Researcher: The target is the Armadillidium nasatum protein listed as DNAation factor subunit beta, possibly a single domain of it.

Target sequence: MLYIYHSHYFNRSENNPELRLCSATGLFHCFGDFQSPQCHSKHVINPYKSREERIIFSTWNFDHVIEKSRSIIPLVRKAIEENPNKLTVNTDYLFELLFEHLRRTESKLRGNLKLVNIVCHNKNPHNLGCDKRKLIYEEFSEPKELHRAKKIRL

Starting minibinder: PSILEKIHAIVQFFLSDFDSDDDDVSDDDIKVLIKLLAHLTSILKRLLANDDDFDEDDVNELISYVRKEYAKLKKKLDKRKKRKRKR

The two are predicted to dock like this:
Amino acid sequence: MLYIYHSHYFNRSENNPELRLCSATGLFHCFGDFQSPQCHSKHVINPYKSREERIIFSTWNFDHVIEKSRSIIPLVRKAIEENPNKLTVNTDYLFELLFEHLRRTESKLRGNLKLVNIVCHNKNPHNLGCDKRKLIYEEFSEPKELHRAKKIRL
Amino acid sequence: PSILEKIHAIVQFFLSDFDSDDDDVSDDDIKVLIKLLAHLTSILKRLLANDDDFDEDDVNELISYVRKEYAKLKKKLDKRKKRKRKR
């Protein structure tokens, strides 16, 4: 499902290549298994090239790895219910979980959306879950090194 | 994206689940979303009071949007309470 904050991923005219999932000509690569450096079958598609490829691309999957209803919403509920006056929701992390495609950096995997060919959609169960410490900070028990950043935070 | 843009996106995302499928959404899920919107409003009010980096008009516009959606959810919850009493 594409929302206003997902449409840039599919727009080949998007100027910032980090905000596109495709090349400037519209070529998309399947992400494959997030535990592998690339899709083993090397699935690619260009929905801008032909009507046939556009139809096939509609069968590709674009969805959350850490599930919204099974993991994200229950953790948000728990945080709000346990300490409504003391907790600060980390909007940066929540935005990452909801709207950012997986990307590999030199040190870690970021994001939580995954674009894959349908064959790669039914991959093995994963042990990834929301990192509670990233999602929610207690306002009165923040680490000391975050104290200076408080002037530029929520 | 700025924190205002992120909050706007988060609100729109959660609201999209409740616009298209009223009967499949539990009362508890509506209550959680109401509490989340109240919390995000609190964050926005603190930005308005404490952070000179943001345009007051932009922050107030987003507060108004979130309050409007909050009111819609409260109405939806009230309607569902009335339906349950008639059963």

Modeller: Every structure and binding outcome here comes from prediction, not measurement.

Researcher: Up, down or flat: predicted binding after swapping the binder's Pro1 to Arg, Ile7 to Leu, Ala9 to Leu and Phe13 to Met?

Modeller: Far down. Met13 still reaches target Leu98 and Phe99, but Leu9 loses target Tyr5 and the binder shifts. Losing the Phe13 ring may loosen the fit, though no swap is isolated. The starting design remains the reference.

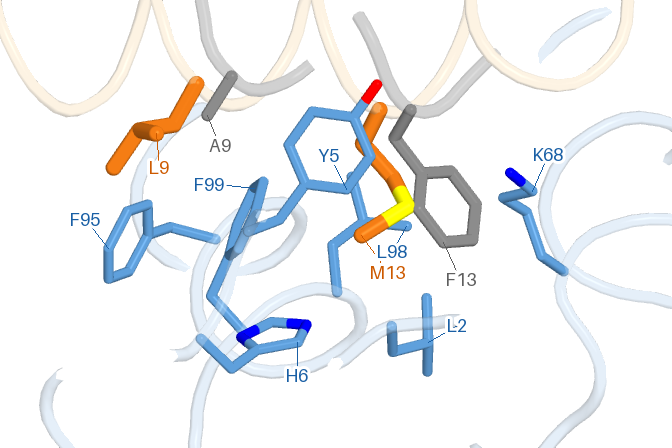
Phe13 to Met and Ala9 to Leu, with old side chains gray, new ones orange, and target residues including Tyr5, Leu98 and Phe99 blue. The close-ups each come from a single predicted structure, whose polar contacts are dashed; some don't hold up in repeat predictions, and the text doesn't count them.

Researcher: What do Glu5 to Phe, Ile10 to Asn and Asp51 to Lys do?

Modeller: They greatly weaken predicted binding, leaving no reliable placement. Only Ile10 has steady contacts in the reference, with target Thr91, Leu94 and Leu98. Polar Asn probably suits that greasy patch poorly.

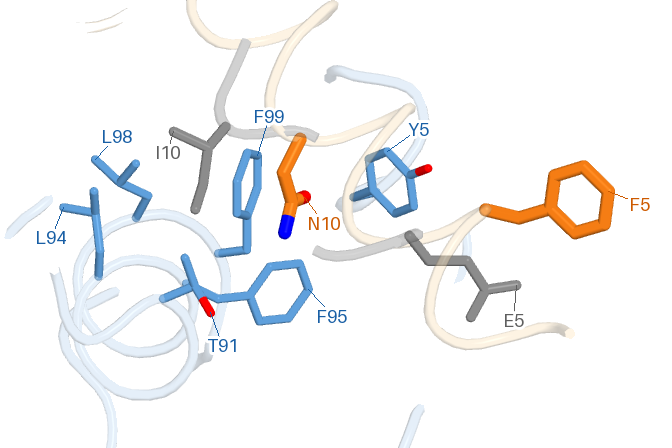
Ile10 to Asn and Glu5 to Phe, overlaid on the reference pose near target Tyr5, Leu94 and Leu98.

Researcher: Does affinity rise or fall with Lys6 to Met, His8 to Asn, Phe14 to Tyr and Leu40 to Ile?

Modeller: Predicted affinity falls sharply, and the docking is uncertain. Met6 cannot keep Lys6's salt bridge to target Asp92, and Tyr14 adds a hydroxyl to a ring that lay against target Ile73 and Leu98. Either could hurt.

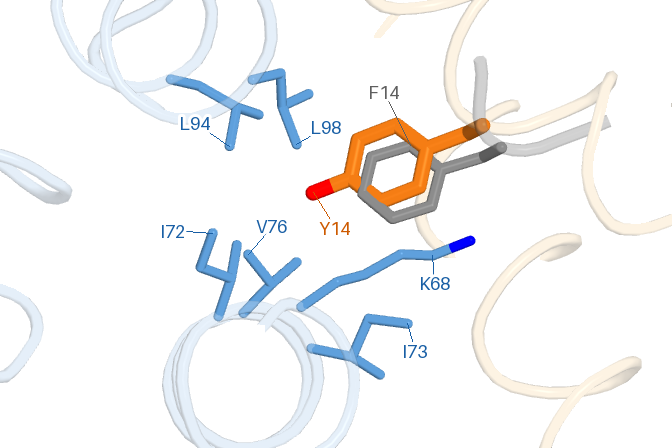
Phe14 to Tyr, overlaid on the reference pose near target Lys68, Ile73 and Leu98.

Researcher: Up, down or flat after Lys6 to Leu, Phe13 to Met, Ser16 to Ile and Arg46 to Lys?

Modeller: Far down in the prediction, with no dependable pose. The swaps remove the charge facing target Asp92, the Phe13 ring, and the hydroxyl bonded to target Tyr3. Their effects cannot be separated.

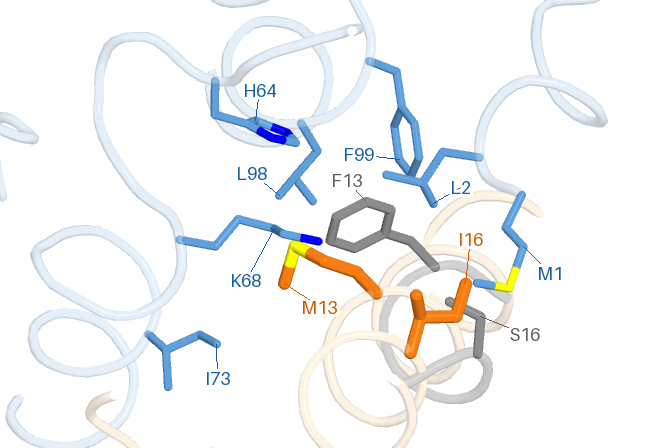
Phe13 to Met and Ser16 to Ile near target His64, Lys68 and Phe99.

Researcher: What about Ala9 to Met, Asp29 to Asn and His39 to Arg?

Modeller: They strengthen predicted binding, making this the new reference. His39 bonded to the backbone of target Val89. With the binder shifted, the longer Arg39 lies along target Ile80 and hydrogen-bonds to the loop backbone at Asn83, Lys86 and Thr88. Met9 keeps Ala9's aromatic neighbours, while Asn29 gives up a salt bridge to target Arg77. The loop bonds plausibly help, but credit belongs to the set.

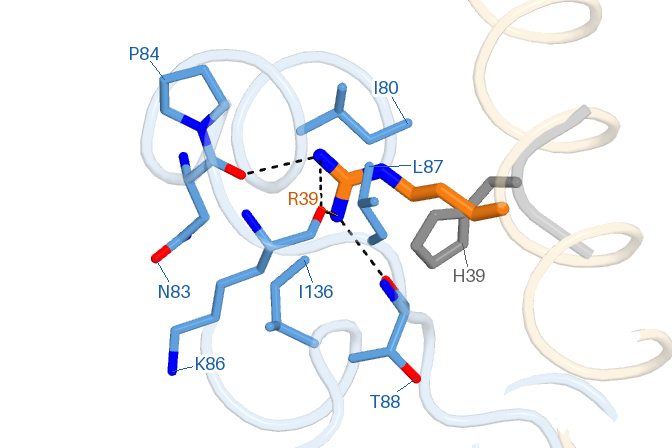
His39 to Arg beside target Ile80, Asn83, Lys86 and Thr88.

Researcher: Is affinity gained or lost with Leu36 to Phe, Arg39 to Lys and Leu40 to Glu?

Modeller: Lost, by prediction. Lys39, with fewer hydrogen-bond donors, keeps only the backbone bond to target Lys86. Both leucines rested on target Val89, whereas bulky Phe36 and charged Glu40 merely graze the surface.

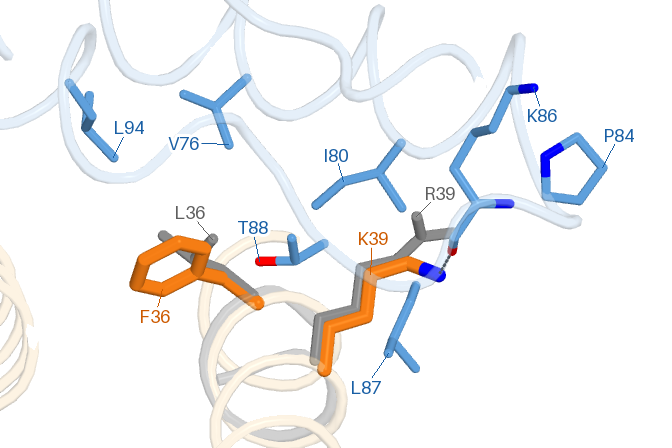
Arg39 to Lys and Leu36 to Phe near target Ile80 and Lys86, with the old binder overlaid on the new pose.

Researcher: Up, down or flat after Ile7 to Ala, Phe13 to Lys, Leu36 to Phe and Arg39 to Ala?

Modeller: Predicted binding is far down, without a trustworthy pose. Ala39 has no side-chain donors for the target loop, and Lys13 brings charge to a site beside target Leu98, Phe99 and the like-charged Lys68. Both are plausible costs.

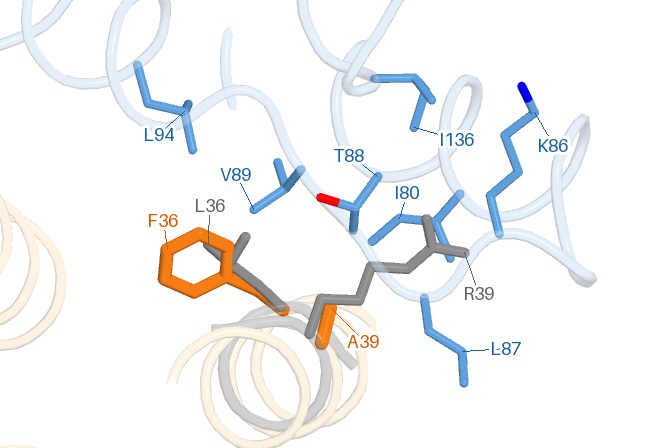
Arg39 to Ala and Leu36 to Phe, overlaid on the reference pose near target Ile80, Lys86 and Val89.

Researcher: What do Val32 to Thr, Ile43 to Gln, Arg46 to Met and Phe54 to Tyr do?

Modeller: They strengthen predicted binding, and this variant becomes the reference. Thr32 keeps Val32's contacts with target Val76 and Arg77 and adds Ile73. Gln43 still touches target Val89, and its amide bonds to that backbone, which Ile's side chain cannot do. Binder Asn29 also gains a bond to the backbone of target Ser69. Together these seem to outweigh the bonds lost from Arg39 and Arg46. Neither Met46 nor Tyr54 makes steady contact.

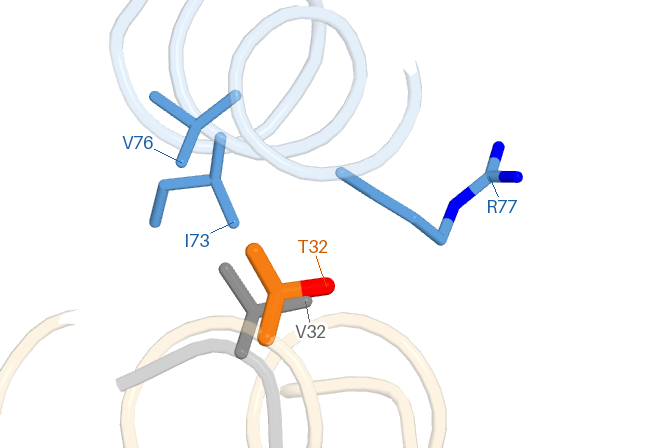
Val32 to Thr beside target Ile73, Val76 and Arg77.

Researcher: Does affinity rise or fall with Ile3 to Trp, Asp17 to Asn, Arg39 to Lys and Asp51 to Arg?

Modeller: It is predicted to fall steeply. Trp3 bonds to target Thr91 and Lys39 keeps the Lys86 bond, but neutral Asn17 loses the salt bridge to target Lys68. The binder shifts, and Phe13's backbone bond to Lys68 goes too, suggesting that this lysine is an anchor.

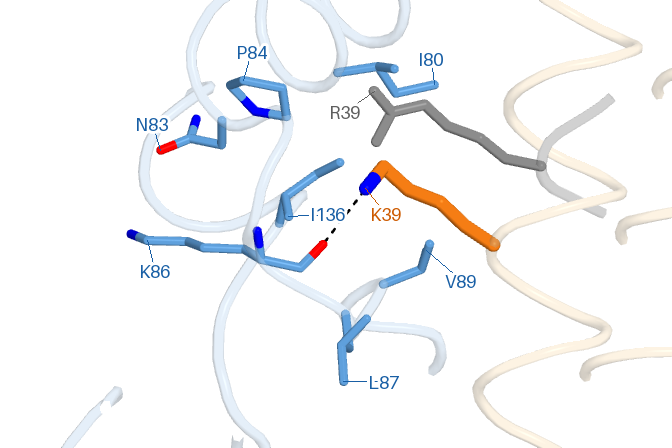
Arg39 to Lys beside target Ile80, Lys86 and Val89.

Researcher: Up, down or flat after Phe14 to Trp, Leu47 to Asn and Asp51 to Tyr?

Modeller: Far down, as modelled. Only position 14 contacts the target steadily. Trp keeps target Ile73 and Leu94 and reaches Val76, but loses Lys68, Ile72 and Leu98. The larger ring probably fits poorly, though the other swaps could act indirectly.

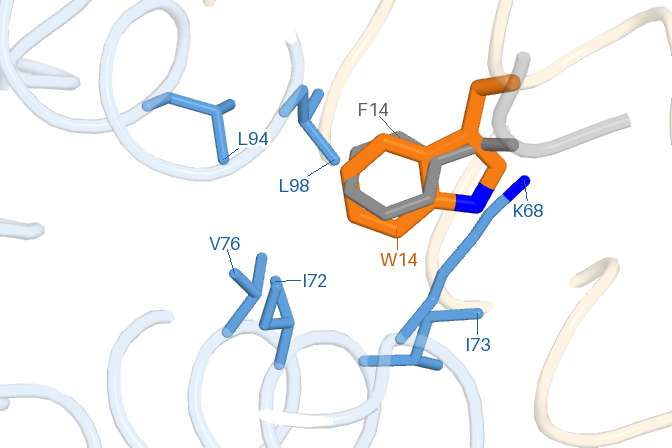
Phe14 to Trp among target Ile72, Ile73, Leu94 and Leu98.

Researcher: What do Met9 to Tyr, Ile10 to Leu, Leu40 to His and Leu47 to Tyr do?

Modeller: They weaken predicted binding. Tyr9 loses target Tyr5, and Leu10 trades target Phe95 and Leu98 for Phe99, while His40 keeps Val89. The pose shifts, hinting that shape matters here as well as hydrophobicity.

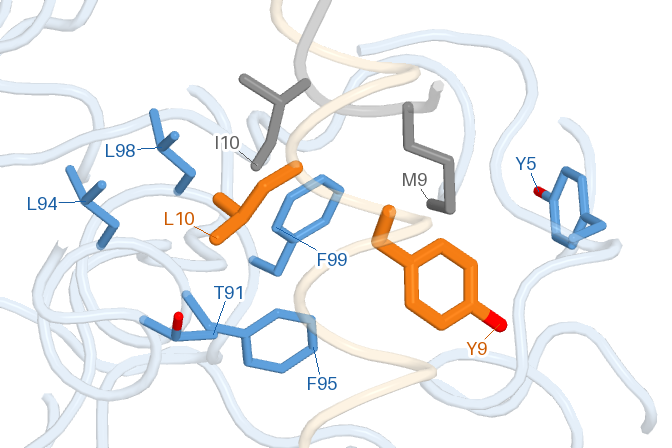
Ile10 to Leu and Met9 to Tyr near target Tyr5, Phe95 and Leu98.

Researcher: Is affinity gained or lost with Met9 to Lys, Phe14 to Tyr and Asp17 to Glu?

Modeller: The prediction is a loss. Glu17 preserves the salt bridge to target Lys68, but Lys9 loses target Tyr5, and Tyr14 retains only Ile73 from Phe14's pocket. That pocket may accommodate a hydroxyl poorly.

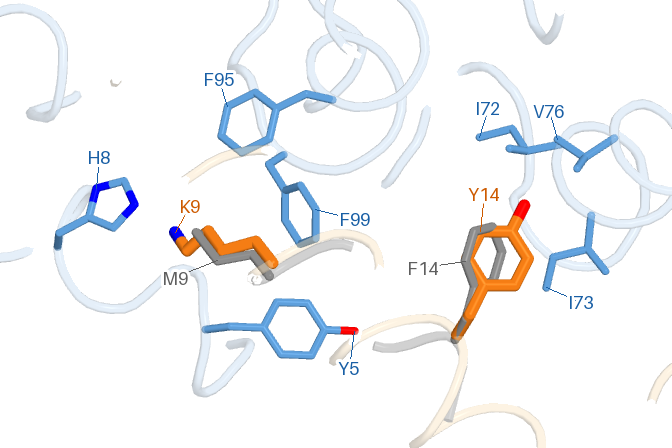
Phe14 to Tyr and Met9 to Lys near target Tyr5, Ile73 and Phe95, with the old binder overlaid on the new pose.

Researcher: Up, down or flat after Phe13 to Ser, Phe14 to Ile, Asn29 to Ala and Leu33 to Ile?

Modeller: Predicted binding is far down, and the binder docks differently. Ser13 hardly reaches the target, Ile14 keeps only target Ile73, and Ala29 loses the Ser69 bond. The smaller side chains probably leave the rings' space unfilled.

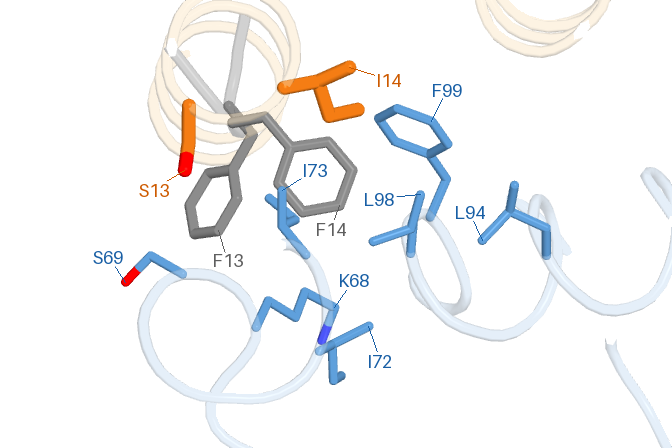
Phe14 to Ile and Phe13 to Ser near target Lys68, Ile73 and Leu98.

Researcher: What do Ile3 to Tyr, Ile10 to Tyr, Phe14 to Tyr and Leu40 to Met do?

Modeller: They greatly weaken predicted binding, and no credible pose emerges. Ile10 and Phe14 share target Leu94 and Leu98, so tyrosines at both may crowd that patch and bury hydroxyls.

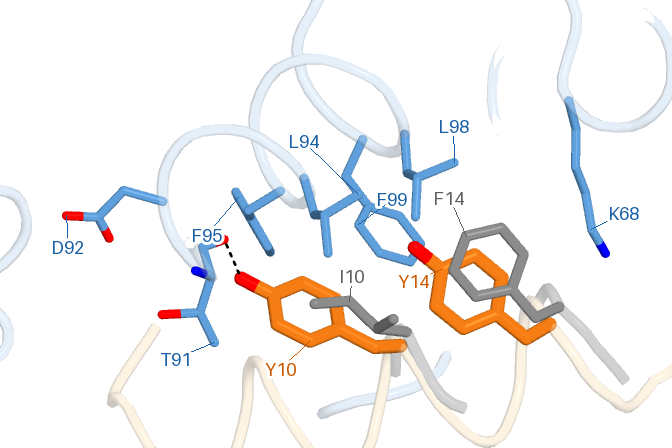
Ile10 to Tyr and Phe14 to Tyr near target Leu94, Phe95 and Leu98.

Researcher: Does affinity rise or fall with Pro1 to Asp, Phe13 to Asn, Leu33 to Ala and Arg39 to Lys?

Modeller: Predicted affinity falls. Asp1 leaves target Phe95, Ala33 leaves Ile73, and Lys39 keeps only Val89. Asn13 hydrogen-bonds to target Lys68 and still touches Leu98 and Phe99, which may soften the loss of the ring.

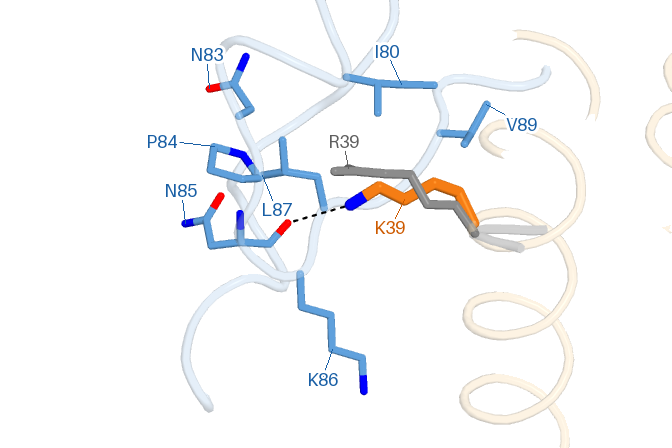
Arg39 to Lys near target Ile80, Lys86 and Val89.

Researcher: Up, down or flat after Pro1 to Tyr, Phe13 to Gln, Asp17 to Leu and Gln43 to His?

Modeller: Far down by prediction, with the placement unresolved. The Phe13 ring and Asp17 charge, both partners of target Lys68, go together, as does the amide bonded to target Val89. Any of these could contribute.

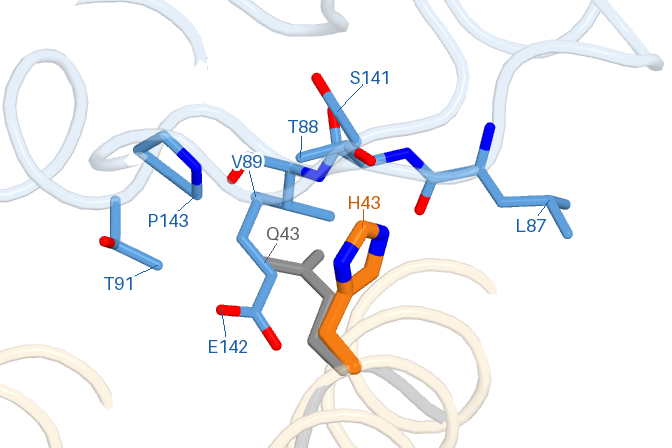
Gln43 to His, overlaid on the reference pose near target Thr88 and Val89.

Researcher: What do Phe13 to Trp, Phe14 to Tyr, Leu33 to Phe and Arg39 to Asn do?

Modeller: They greatly weaken predicted binding. Trp13 loses target His64, Tyr14 again holds only Ile73, and Phe33 has no steady contact. Asn39 bonds to the backbone of target Leu87 and Val89, but that apparently cannot compensate.

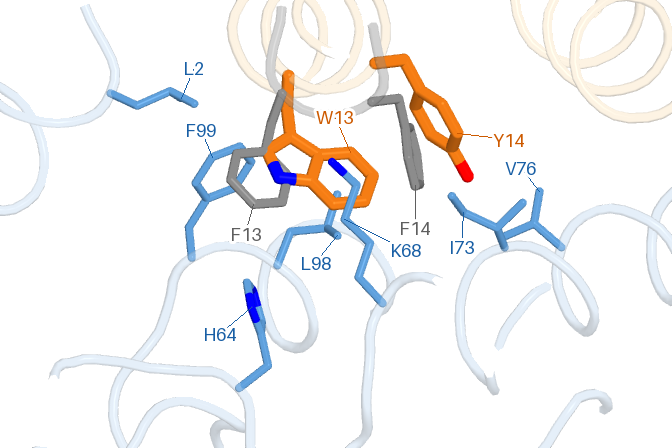
Phe13 to Trp and Phe14 to Tyr near target His64, Ile73 and Leu98.

Researcher: Which design comes out best?

Modeller: The one carrying Met9, Asn29, Thr32, Arg39, Gln43, Met46 and Tyr54. Its interface is confidently modelled, and its predicted binding is far better than the start's.

Final sequence: PSILEKIHMIVQFFLSDFDSDDDDVSDDNIKTLIKLLARLTSQLKMLLANDDDYDEDDVNELISYVRKEYAKLKKKLDKRKKRKRKR

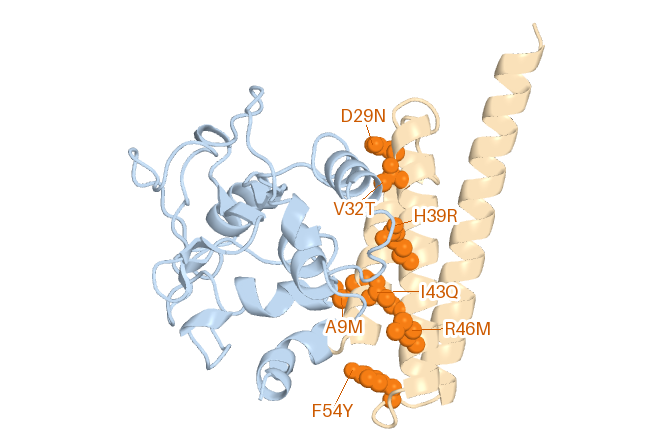
The final complex, with the target pale blue, the binder pale orange and changed side chains as orange spheres.

Researcher: What does this target want from a binder?

Modeller: On the binder's first helix, the predictions favor Met9, Ile10, Phe13 and Phe14 covering the hydrophobic surface around target Ile73, Leu94, Phe95, Leu98 and Phe99. Flanking charges pair binder Lys6 with target Asp92, and Asp17 with Lys68.

On the second helix, they favor side chains that hydrogen-bond to target loop backbone: Asn29 to Ser69, Arg39 to Lys86 and Gln43 to Val89. Thr32 and Leu33 cover target Ile73, while Leu36 and Leu40 cover Val89.

They argue against resizing or adding polarity at binder positions 10, 13 and 14, neutralizing 6 or 17, and shortening Arg39. Every variant combines several swaps, so these preferences for individual positions remain inferences.